# Fitting a nanobody to chorismate mutase

How does one binder satisfy a surface that is both greasy and charged? The site on this actinomycete chorismate mutase mixes valine, proline and methionine with aspartates and exposed backbone. Burying nonpolar atoms generally pays, but a polar group stripped of its water needs a new partner.

Target sequence: MLALRGATQVASNDPHEIVRATTELLRELVTRNALDPADLISIWFTASPDLTAAYPARAAREMGFVDVPLMCASEIDVPGGSPRAVRVLIHTHSARPRAEAAHVYLHGAASLRPDLVTGAPAGSVEA

Starting nanobody sequence: DVQLQASGGGSVQAGGSLRLSCVASQNLSDLYSMGWYRQVPGSQRERVALILSTFIFYAGSVEGRFTISRDNAKNSIYLQMNNLKPEDSAVYYCRAYRKTDYWGQGTQVTVSS

This is the structural model for those sequences.
């Protein structure tokens, strides 16, 4: 079993932006980890408290993740936390060791420079 | 119960093209994920291409050279393989998944240098 993490940031609390950014994040996770819909155990989404306009799980359903359990939650509102953040946690059947997991972090300042979000799979900038 | 019939394999020179076909025994809606996998003897089966709803994913080694497509009217998926390389030689399997896996019997592709 393998767990995968990802995060992204949206420009605004807008339903289309939330779904688009979440779709982009999921596509990267599927591509970089060669994810197989049959192996997925669960997908968990969290959103910072300022994101209320759509469930990020809608992106997963629209992409065709229709057989895997999906859950959305609002994040605790810790002062100084990143705004407009969507985070994802995926559990999947896998023979790969934990060290081979390709976690995906699209740049947290991407709302100012969208062209930089796809530039680097920078790894663990945040926990 | 879904049965899948794969065809279109064969021998080809490097740089050549082949088109694989996979016909399902019944109409598969867009809710099925469908794909092509390949296996070289002694290795694990590897994913080559996946259709998930309207989204398409390729292995890095084949991106730009292979194209997966679906024709729901013919209950079929295809894999167009261009600019074939000797390392593409394998048995190719089609797959359909929704709640349960369905696999075709495989078709051999051999690319000679």

Numbering runs sequentially along each chain, without an antibody scheme. Every structure and every change in binding here comes from computation, not experiment.

At the start, the nanobody's CDR2 loop lies against the target's Thr23, Arg27, Val30, Pro37 and Met63 to Phe65. Its CDR3 reaches the target's Asp36, Pro37, Ala38 and Asp67, while framework residues meet the target's Ala34 to Asp36. Each step mutates the nanobody and is compared with the running best, initially this design.

## 1. What does p.Phe57Tyr + p.Tyr97Leu + p.Lys99Leu do?

Predicted binding is greatly reduced. In the running best, Phe57 of CDR2 rests on the target's Arg27 and Val30. In CDR3, Tyr97 covers the target's Pro37 and Ala38, and the Lys99 backbone hydrogen-bonds to its Asp67. The variant has no reliable placement, so no single mutation can be blamed.

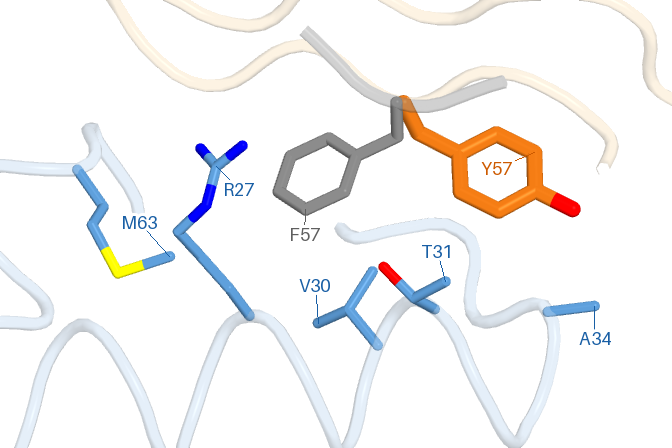
The p.Phe57Tyr mutation near target Arg27 and Val30, with the old side chain gray, the new orange and target residues blue. In every panel, a dashed line is a polar contact in that particular model; some don't hold up in repeat predictions, and the text doesn't count them.

## 2. How does p.Leu52Asp + p.Phe57Tyr + p.Asp101Glu fare?

It ranks far worse, again without a trustworthy pose. Leu52 of CDR2 normally nestles among the target's Pro37, Met63, Gly64 and Phe65, where burying a carboxylate would plausibly be costly. However, Phe57 changes too, as does CDR3's Asp101, which only grazes the target's Ala38.

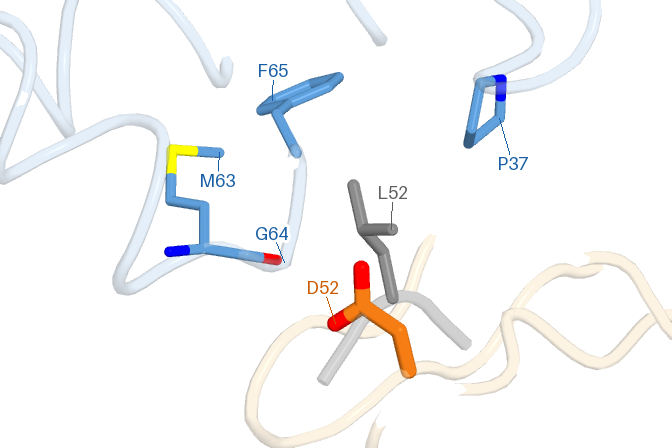
The p.Leu52Asp mutation, overlaid on the earlier pose, with target Pro37, Met63, Gly64 and Phe65.

## 3. What follows from p.Leu31Phe + p.Leu52Arg + p.Phe55Gly?

These mutations are predicted to weaken binding severely, leaving the pose uncertain. Arginine brings bulk and charge to Leu52's nonpolar niche, while glycine removes the CDR2 ring lying on the target's Thr23, Arg27 and Met63. Either could hurt. Leu31 of CDR1 had only brushed the target's Val66.

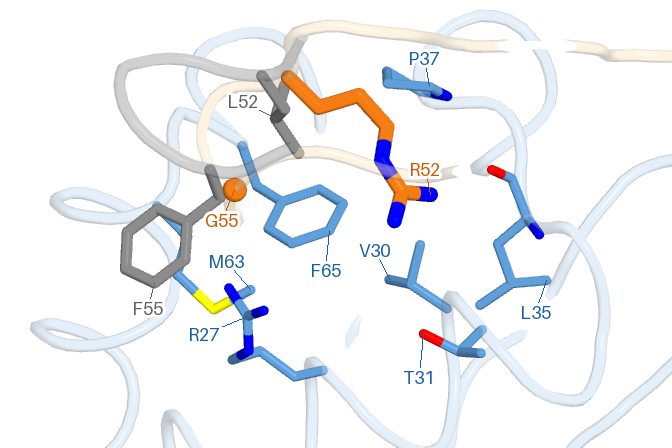
The p.Leu52Arg and p.Phe55Gly mutations, overlaid on the earlier pose, near target Arg27, Pro37 and Met63.

## 4. What about p.Tyr32Asn + p.Arg95Lys + p.Lys99Gly?

Predicted binding is improved, and this becomes the running best. Lys95 in CDR3 keeps arginine's salt bridge to the target's Asp36. Asn32 in CDR1 skims the target's Val66, where tyrosine had no steady contact, and Gly99 only grazes its Asp67.

The nanobody's Tyr97 leaves the target's Pro37 to lie against and hydrogen-bond with Asp67. That may help, although the nanobody's Asp101 now sits near the like-charged target Asp36. The three mutations' contributions cannot be separated.

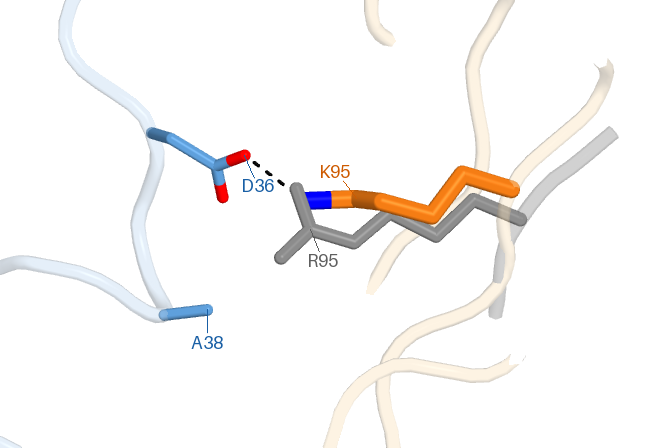
The p.Arg95Lys mutation beside target Asp36 and Ala38.

## 5. Where does p.Phe55Tyr + p.Phe57Thr + p.Tyr58Trp lead?

It gives a much poorer predicted binder with no dependable pose. Both CDR2 phenylalanines beside the target's Arg27 change, one gaining a hydroxyl and the other losing its ring. This seems a likelier cause than enlarging Tyr58, which hardly meets the target's Thr31.

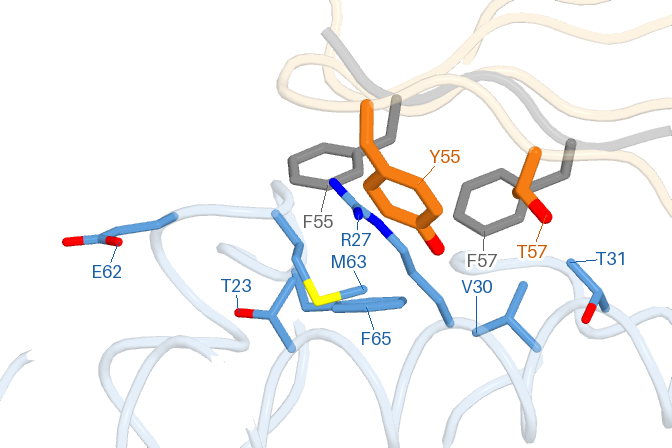
The p.Phe55Tyr and p.Phe57Thr mutations near target Thr23, Arg27, Val30 and Met63.

## 6. What does p.Ser53Thr change?

It is predicted to diminish binding. Ser53 in CDR2 lightly touches the target's Glu62, Met63 and Gly64, whereas threonine hydrogen-bonds to the Met63 backbone. The contacts do not explain the loss, which shows that an added hydrogen bond guarantees nothing.

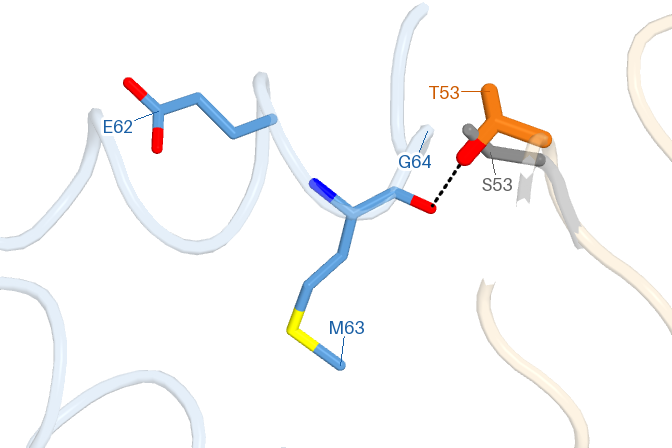
The p.Ser53Thr mutation beside target Glu62, Met63 and Gly64.

## 7. How does p.Tyr97Asn compare?

This variant ranks worse. Tyrosine lies against the target's Ala38 and Asp67 and hydrogen-bonds to the latter, but asparagine scarcely reaches Ala38. The shorter side chain is apparently too small to fill the space.

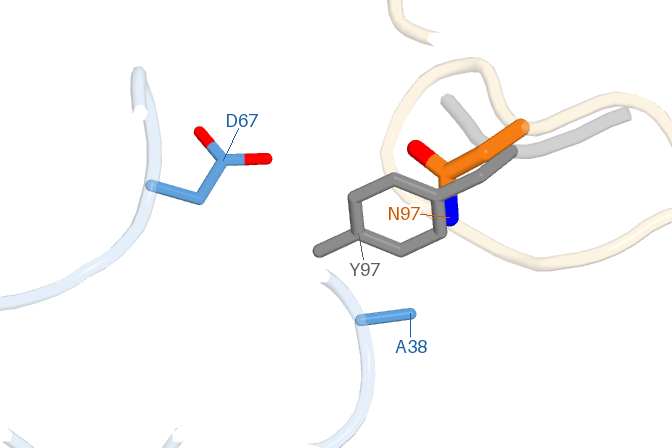
The p.Tyr97Asn mutation with target Ala38 and Asp67.

## 8. What happens with p.Ser53Asn?

It is predicted to strengthen binding and joins the running best. Serine's glancing contacts give way to a hydrogen bond with the backbone of the target's Glu62. Threonine bonded to the neighboring Met63 and lost ground, so the particular partner and geometry probably matter.

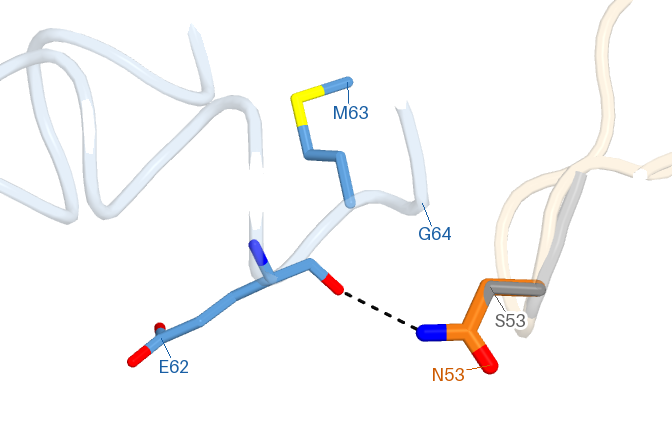
The p.Ser53Asn mutation beside target Glu62, Met63 and Gly64.

## 9. What comes of p.Asn32Tyr + p.Leu52Ile + p.Lys95Asn?

Predicted binding is sharply reduced, and no convincing pose emerges. Neutral asparagine cannot replace Lys95's salt bridge to the target's Asp36, and isoleucine branches closer to the backbone than leucine, perhaps fitting poorly by the target's Met63. Tyr32 restores the starting residue. Their separate effects are unknown.

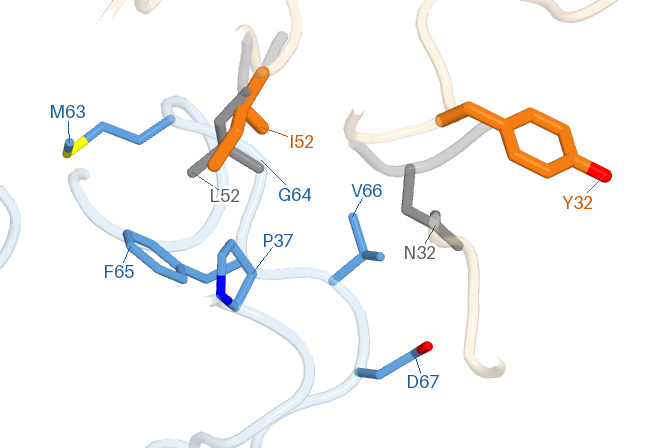
The p.Leu52Ile and p.Asn32Tyr mutations, overlaid on the earlier pose, near target Pro37, Met63 and Val66.

## 10. And p.Asn32Val + p.Phe55Ile + p.Phe57Asn?

The combination ranks far worse and cannot be placed reliably. Asn32 only skimmed the target's Val66 and Asp67, so suspicion falls on the two lost rings. Flat aromatic faces generally stack well against an arginine such as the target's Arg27.

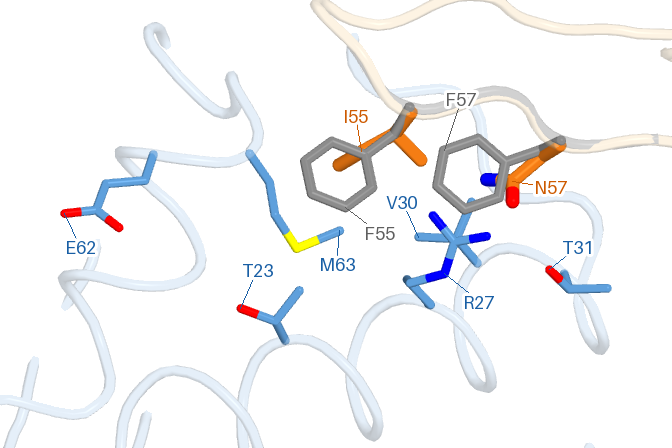
The p.Phe55Ile and p.Phe57Asn mutations, overlaid on the earlier pose, near target Arg27, Val30 and Met63.

## 11. What is the effect of p.Tyr97Leu?

The result is a poorer predicted binder. Leucine settles on the target's Pro37 and Ala38 but gives up tyrosine's contact and hydrogen bond with Asp67. Together with step 7, this suggests that the position needs tyrosine's size and reach.

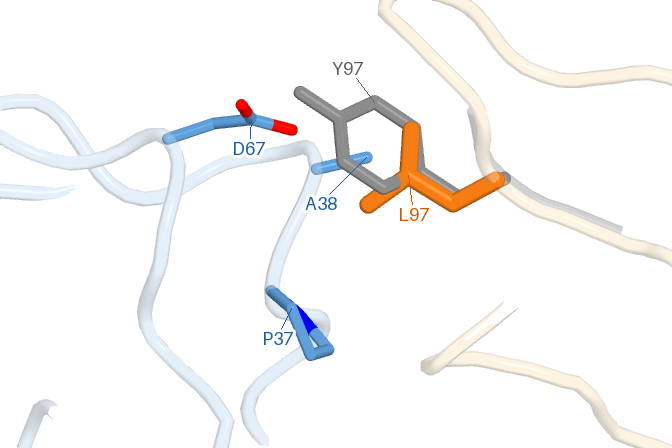
The p.Tyr97Leu mutation with target Pro37, Ala38 and Asp67.

## 12. What does p.Phe55Leu bring?

Predicted binding is reduced. Leucine still meets the target's Arg27 and Met63, but phenylalanine's contact with Thr23 disappears. A greasy side chain alone seems insufficient, and the broader ring spans more of this helical surface.

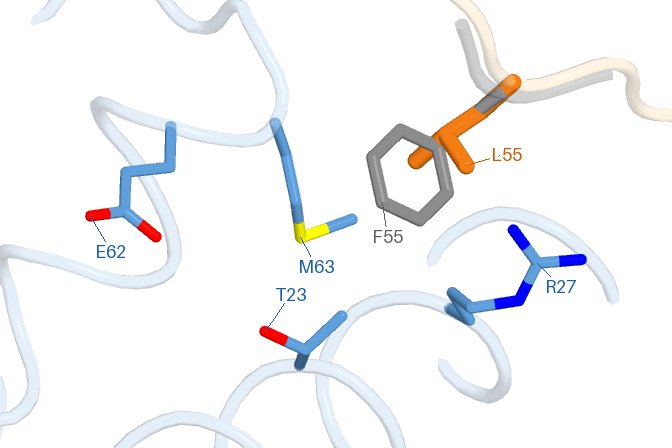
The p.Phe55Leu mutation near target Thr23, Arg27 and Met63.

## 13. How does p.Ser33Asn + p.Leu50Ile + p.Tyr97Phe turn out?

It ranks much worse. Phe97 stays against the target's Ala38 and Asp67 but lacks the hydroxyl for a hydrogen bond. Asn33 in CDR1 grazes the target's Pro37, as serine did, and now Ala38 too. Ile50 in CDR2 keeps leucine's contact with Pro37.

Elsewhere, framework Arg47 loses a hydrogen bond to the target's Val30 backbone, the nanobody's Asn32 gains one to the target's Gly64 backbone, and its Asp101 no longer crowds the target's Asp36. These mixed changes hardly explain so large a drop.

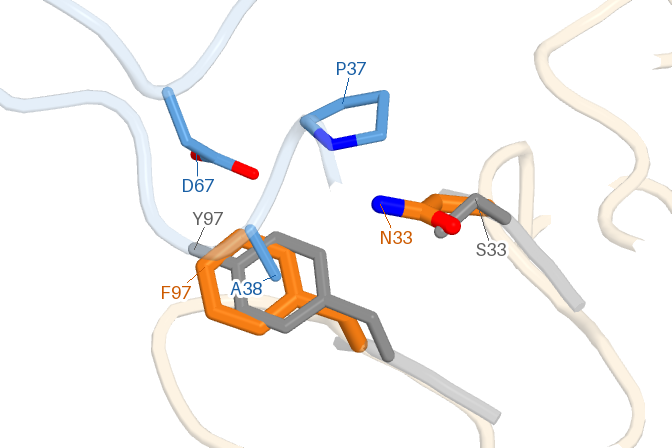
The p.Tyr97Phe and p.Ser33Asn mutations with target Pro37, Ala38 and Asp67.

## 14. What does p.Phe57Leu do?

It is predicted to diminish binding greatly. Leucine rests on the target's Thr31 instead of Arg27 and Val30. The nanobody's Arg47 lets go of the target's Val30 and Ala34, and its Phe55 of Thr23, although its Ile56 backbone gains a hydrogen bond to Arg27. The ring at 57 apparently holds its neighbors in position.

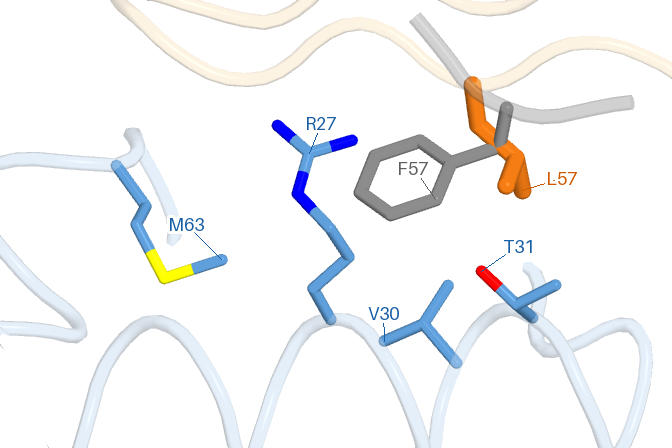
The p.Phe57Leu mutation near target Arg27, Val30 and Thr31.

## 15. And what about p.Phe57Glu?

This is a far poorer predicted binder. Glutamate might in principle pair with the target's Arg27, but it too ends up on Thr31. The nanobody's Asn53 and Thr54 gain hydrogen bonds to the target backbone at Glu62 and Met63. Meanwhile, framework Tyr37 loses its bond to the target's Asp36, and Arg47 again releases Val30 and Ala34. Greasy and charged replacements both suffer, which points to the missing ring.

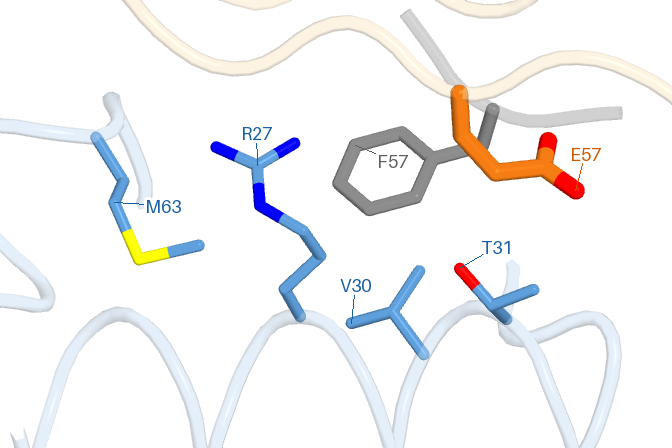
The p.Phe57Glu mutation near target Arg27, Val30 and Thr31.

## 16. What follows from p.Lys95Arg?

Restoring arginine is predicted to boost binding, and the mutation is kept. Lysine paired only with the target's Asp36, while the broader guanidinium group now bridges Asp36 and Asp39, a likely source of the gain.

The nanobody's Ser33 and Tyr97 settle onto the target's Pro37, Leu50 shifts from Pro37 to Asp36, and Asp101 no longer sits close to that aspartate. Tyr97 loses its hydrogen bond to the target's Asp67, so that bond appears dispensable here.

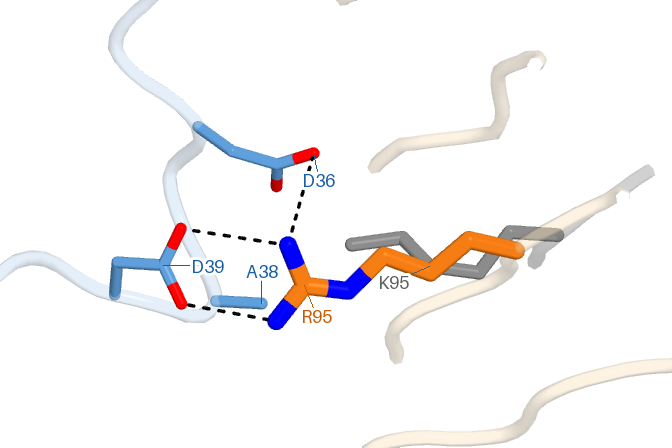
The p.Lys95Arg mutation with target Asp36, Ala38 and Asp39.

## What does this target want?

The best design overall comes from step 16 and carries p.Tyr32Asn + p.Ser53Asn + p.Lys99Gly. It is a far better predicted binder than the start, with a confidently modelled interface.

Final nanobody sequence: DVQLQASGGGSVQAGGSLRLSCVASQNLSDLNSMGWYRQVPGSQRERVALILNTFIFYAGSVEGRFTISRDNAKNSIYLQMNNLKPEDSAVYYCRAYRGTDYWGQGTQVTVSS

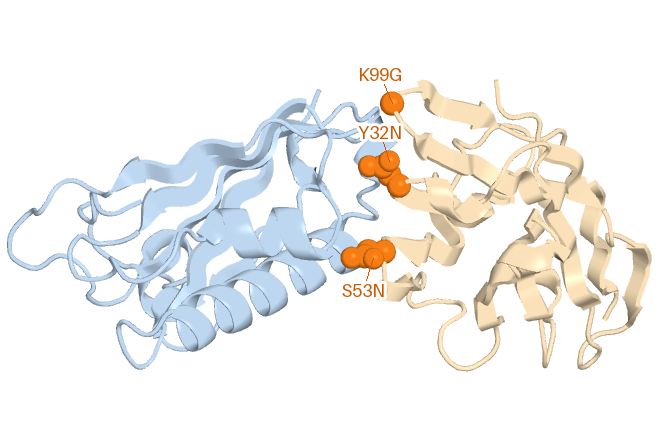
The final complex, with the target pale blue, the nanobody pale orange and side chains that differ from the start as orange spheres.

The predictions favor phenylalanine at nanobody positions 55 and 57, covering the target's Thr23, Arg27, Val30 and Met63. They favor Asn53 for bonding to the target's Glu62 backbone, Arg95 for pairing with its Asp36 and Asp39, and a large Tyr97 over its Pro37 and Ala38. Framework Tyr37 and Arg47 add hydrogen bonds along the target's Val30 to Asp36 stretch.

Leu52 appears to suit the nonpolar niche by the target's Met63 and Phe65, though it is never changed alone. The same caveat covers Asn32 and Gly99, whose backbone bonds to the target's Asp67 in the final model.

The predictions discourage shrinking the rings at 55, 57 and 97, threonine at 53, and probably charge at 52. Above all, they warn against giving up Phe57, whose loss is not repaid by new hydrogen bonds elsewhere.